Swaps in a minibinder against lipoprotein LpqN

The binder covers a patch of Microbacterium lipoprotein LpqN where strands expose aromatic and aliphatic side chains, bordered by loops that carry glutamates. All structures and binding outcomes here are computational estimates, and none has been measured.

Target sequence: MNIPNSCDALATVDAVSAAMGKTWVAASQEPTLESIIPGPQARSAATEATAKLQCLWWPELATEAYVALGVYRISDSAATSLLSSLRSTPEYNSVDPGIPGAVAFSYEDRGGEFLTSTVYVFVGDSWFAGGSLGPAARIVPLVLDAAKRSIG

Starting binder, 89 residues: DDRDRDDFEDDEEFIELLDKLIEILRRVGGDAEYFRKYVYRVFRYEGDPGRIIRRVLDFIKRLFDFDDDEIEEIEDLLRQMVRERRRRR

Backbone model:
């Protein structure tokens, strides 16, 4: 599977706006890896990816709200190791991806000033990750749709 | 008495402090237009000075990879901006 070469191919501003409500726009800056991937082991896997794309959107009316998406091509051994770690980490919840051969997880963190969420979808040699302000349920469909479009 | 606009928004010292903050963010690839609007909104609508600092710092830490010294500088700017908001004319 080829990594998309633009953020619009990963998710359109219309799709982000529909998922989050209100009018959203693509940001003129990159997300941090931490805004997408909260765990250090998972971040190491993303850093070692052979190909990647990372994208950030936020509302037209500037607030702390954001959606960051990343897609990473990772080795079979990295994916196996990361999946094993996620399955043994109780804070991560399994999500039904509705995609043959895919595995998905969600996570929510209330440690900061605001609730933040993380969604991972693993399909083939690719790993789709989403980070956002608010509950994971709002971005699960967005990350799954990005994964679906990439497999055709 | 006053319009919806807060007095600090026209305060030259506040604007100068905000400009310093935005330049720090811009130099590392930050979206200056977004963050200028964002910081003004937080200062306009958040009444608690401590929460202003926590909200803005938390957001900046999430979207930038600053070291401890840089975060301390940003926090100091935010504290000065909070003091300027309290000034009244």

In the starting model, binder D31, Y34, F35, F59 and L63 gather around target W58. Binder Y38 and R55 engage target E64, while binder R51 and R54 form salt bridges with target E113. Every swap is in the binder, and each candidate is built on and compared with the running best, initially this design.

The first candidate is G29R+F35L+F59I, and its predicted classification is strongly affinity-reducing. Both phenylalanines, in helices 2 and 3, rest against target W58, and neither replacement does. I59 keeps target E64 and picks up F114, while loop position 29 only grazes the target either way. Lost aromatic packing is a plausible cause, though the swaps are not separated.

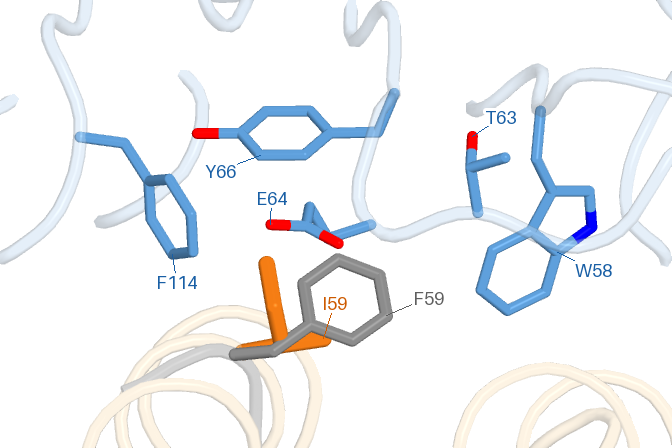
F59I near target W58, E64 and F114, with the old side chain gray, the new one orange and target residues blue. These views use one predicted model apiece and draw its polar contacts as dashes; the text follows the consensus of the predictions, so the two can differ.

The R86D variant is predicted to bind more strongly. This helix 4 position makes no lasting target contact with either charge. Elsewhere, binder R41 gains target L61, and the hydrogen bond from binder Y34 moves from the backbone of target T63 to that of P59. These shifts do not clearly explain the gain. R86D is carried forward into the running best.

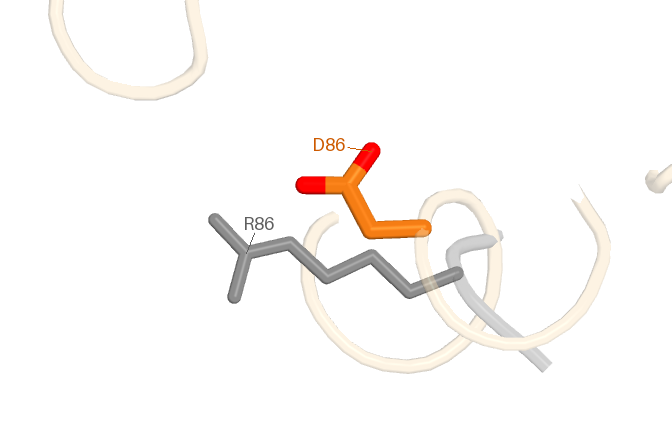
R86D, with no target residue near enough to draw.

If the binder undergoes Y38K, its complex with the target is expected to form far less readily. The helix 2 tyrosine lies against target T63 and E64 and hydrogen bonds to E64. With lysine, the binder cannot be placed reliably. A complementary charge apparently cannot replace the ring and its hydroxyl.

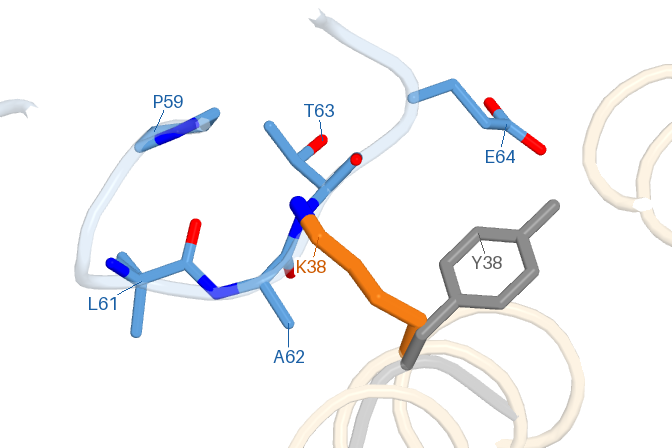
Y38K laid onto the earlier design's pose, beside target A62, T63 and E64.

For D31Y+Y38V+F59Y, the computed classification is strongly affinity-reducing. In the binder loop, Y31 loses the aspartate's hydrogen bond to target S28. The short V38 touches target A62 and T63 but no longer reaches E64, and Y59 gives up target L133. Any of these losses could contribute.

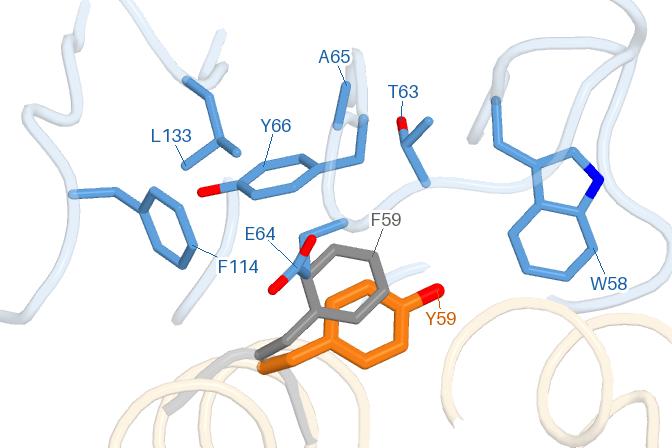
F59Y among target W58, E64, Y66 and L133.

The L63Y variant is predicted to bind much less strongly. In helix 3, leucine and tyrosine both contact target L56, W58 and Y66, and both hydrogen bond through their backbone to target Q29. However, binder R55 and D58 lose contacts with the target loop bearing E113 and F114, suggesting that the bulkier ring changes how the helix sits.

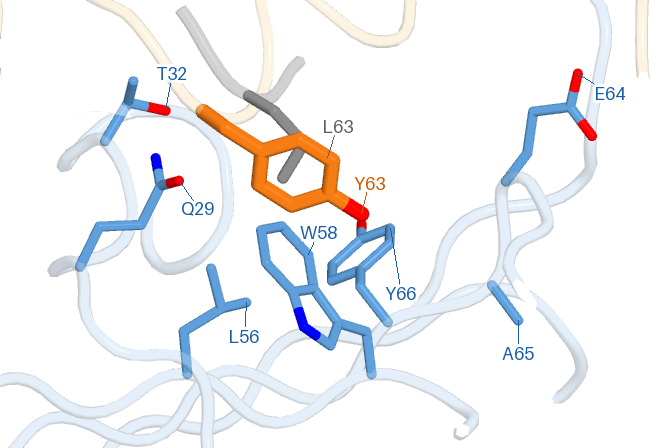
L63Y against target L56, W58 and Y66.

With E33D+D58E+D65N, the complex is expected to form about as readily, and the running best stays. Binder position 33, in helix 2, has no stable target contact. In helix 3, E58 preserves the aspartate's hydrogen bond to the backbone of target E113 and adds contact with G112, while loop residue N65 loosens its contact with target T32. These conservative swaps seem to leave the interface chemistry largely intact.

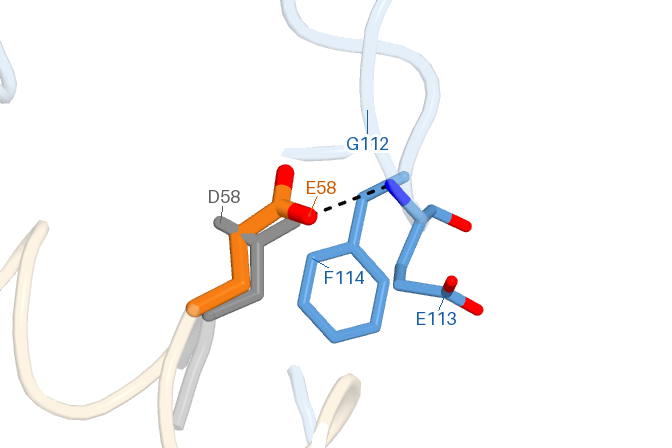
D58E beside target G112, E113 and F114.

Candidate F35Q+R62N+L63P is classed by prediction as strongly affinity-reducing. Beforehand, binder F35 and L63 cover target W58, and R62 in helix 3 lies along target Y66 and T116. Afterwards, no dependable bound arrangement emerges. The polar replacements offer less packing surface and proline may distort the helix, but their shares are unknown.

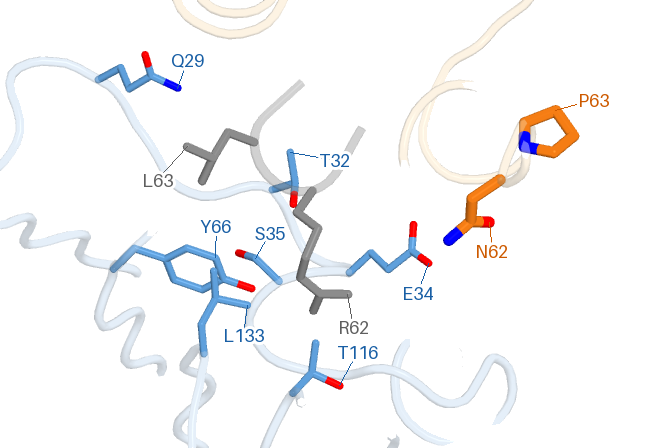
R62N+L63P laid onto the earlier design's pose, near target Q29, T32, Y66 and T116.

The D31Y+R54K+D58N variant is modelled as binding much less strongly. Y31 touches target W58 but loses the hydrogen bonds to target S28 and Q29. K54, in helix 3, retains the salt bridge to target E113, whereas N58 loses both the bond to that residue's backbone and contact with target F114. Both candidates containing D31Y fare poorly, though neither isolates it.

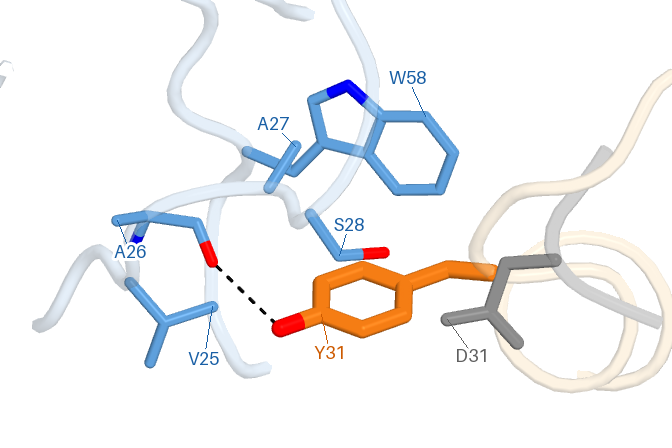
D31Y near target A27, S28 and W58.

If the binder takes Y34F+F35N+F59Q, the complex is predicted to form far less readily. In the running best, Y34 in helix 2 hydrogen bonds to the backbone of target P59 and joins F35 on target W58, while F59 meets target E64 and L133. The candidate has no convincing docked position, perhaps because it sheds a hydroxyl and two hydrophobic rings at once.

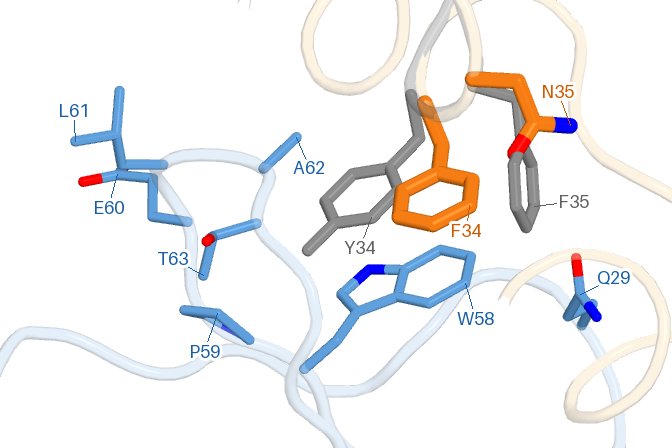
Y34F+F35N laid onto the earlier design's pose, by target W58, P59 and A62.

For V42N, the predicted classification is affinity-reducing. Both side chains merely brush target E64, although binder R55 stops packing against that glutamate and binder F59 gains target A65 and Y66. The contacts give no clear explanation. Asparagine may simply suit this part of helix 2 less well.

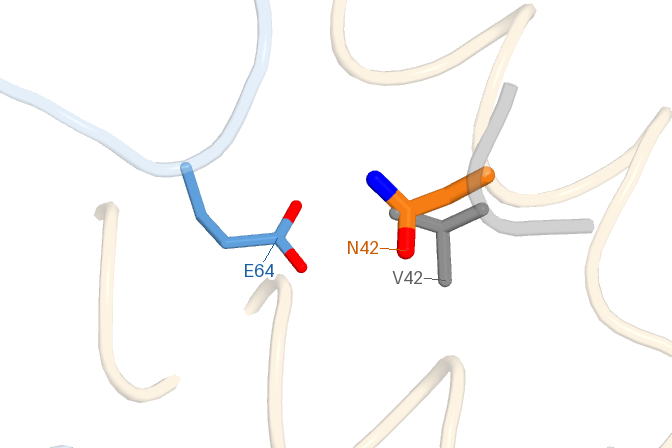
V42N near target E64.

The L63T variant is expected to bind much less strongly. Leucine spans target L56, W58 and Y66, but with threonine the binding geometry becomes uncertain. Threonine is shorter, more polar and less favorable in a helix, so it probably covers this hydrophobic patch poorly.

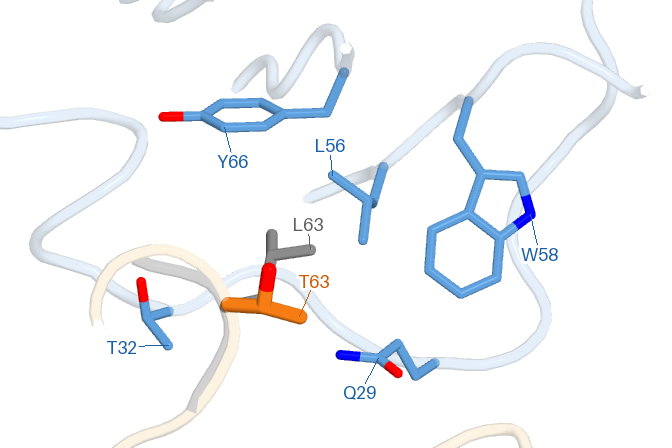
L63T laid onto the earlier design's pose, facing target L56, W58 and Y66.

If the binder undergoes V56A+D58W+L63M, all in helix 3, its complex is predicted to form more readily. Binder W58 gives up the aspartate's hydrogen bond but still contacts target E113 and F114, and now reaches T116 and L133. M63 keeps the leucine's partners, and position 56 makes no persistent target contact. The broad indole ring is an appealing explanation, but no candidate tests it alone. All three swaps join R86D in the running best.

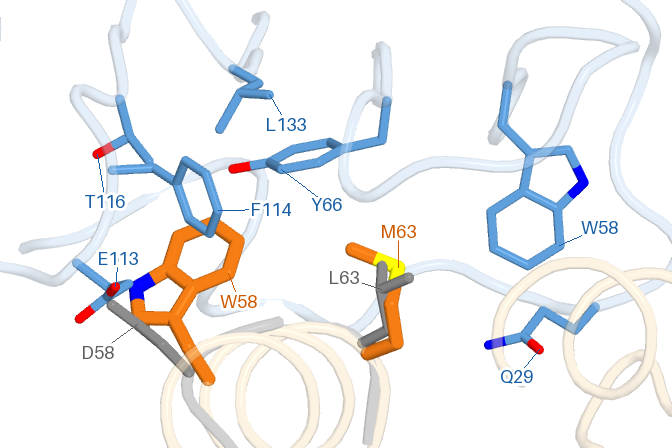
L63M+D58W with target W58, Y66, F114, T116 and L133.

The computed classification for R44K+W58F+M63F is strongly affinity-reducing. Position 44, in helix 2, has no stable target contact either way. Binder F58 keeps target F114, T116 and L133 but loses E113, and F63 retains the methionine's partners. The echo of L63Y suggests that a ring fits poorly at 63, though the other swaps may also matter.

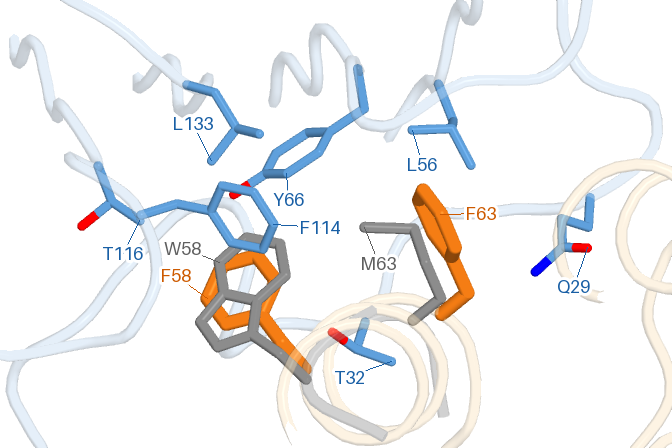
M63F+W58F with target L56, Y66, F114, T116 and L133.

The R62W variant is predicted to bind much less strongly. Arginine runs alongside target S35, Y66 and T116, hydrogen bonding to Y66 and, through its own backbone, to target T32. Tryptophan yields no trustworthy model of the complex. A rigid ring presumably cannot reproduce the fit of a flexible chain with a polar tip.

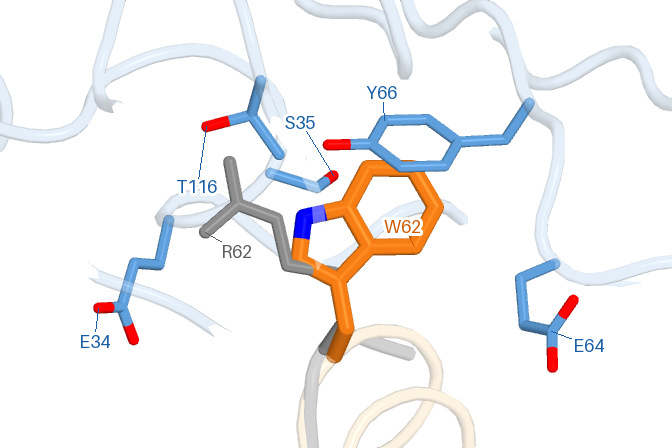
R62W laid onto the earlier design's pose, near target S35, Y66 and T116.

With Y38D+R54H+R62F, the complex is expected to form far less readily. The swaps remove the tyrosine bonded to target E64 and the arginines bonded to target E113 and Y66, and the binder's placement is unresolved. D38 could also repel target E64. Single swaps at 38 and 62 are already damaging in the models, so several causes are plausible.

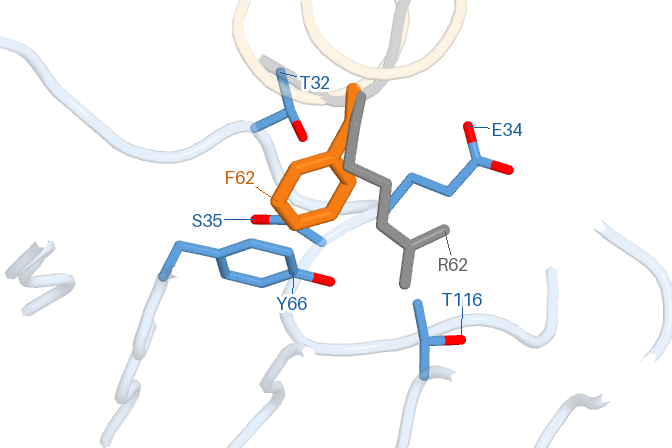
R62F laid onto the earlier design's pose, near target T32, S35, Y66 and T116.

The overall best design is V56A+D58W+L63M+R86D. It is predicted to bind far better than the start, with a confidently modelled interface.

Final binder: DDRDRDDFEDDEEFIELLDKLIEILRRVGGDAEYFRKYVYRVFRYEGDPGRIIRRALWFIKRMFDFDDDEIEEIEDLLRQMVRERDRRR

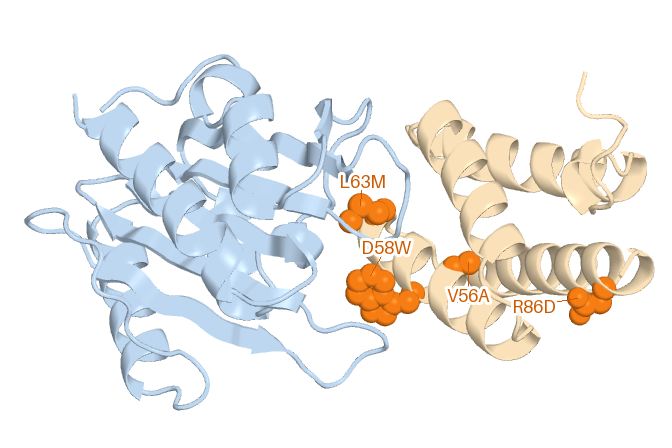
The whole final complex, with the target pale blue, the binder pale orange and side chains that differ from the start as orange spheres.

Against this target, the predictions favor hydrophobic cover for the exposed strands and polar partners for the surrounding loops. Binder Y34, F35 and F59 supply rings around target W58, and D31 hydrogen bonds to target S28 and Q29. Positive side chains at binder 51, 54 and 55 pair with target E113 and E64, and a tryptophan at binder 58 reaches from target E113 to L133. Support for these choices comes from modelled contacts and combined swaps.

Single swaps speak more directly for tyrosine at binder 38, beside target E64, and for arginine at 62, along target Y66. Binder 63 does best with a nonaromatic hydrophobic chain, leucine or methionine. The predictions argue against rings at 62 or 63, threonine at 63, a charged residue at 38, asparagine at 42, and removing the rings at 35 and 59 together.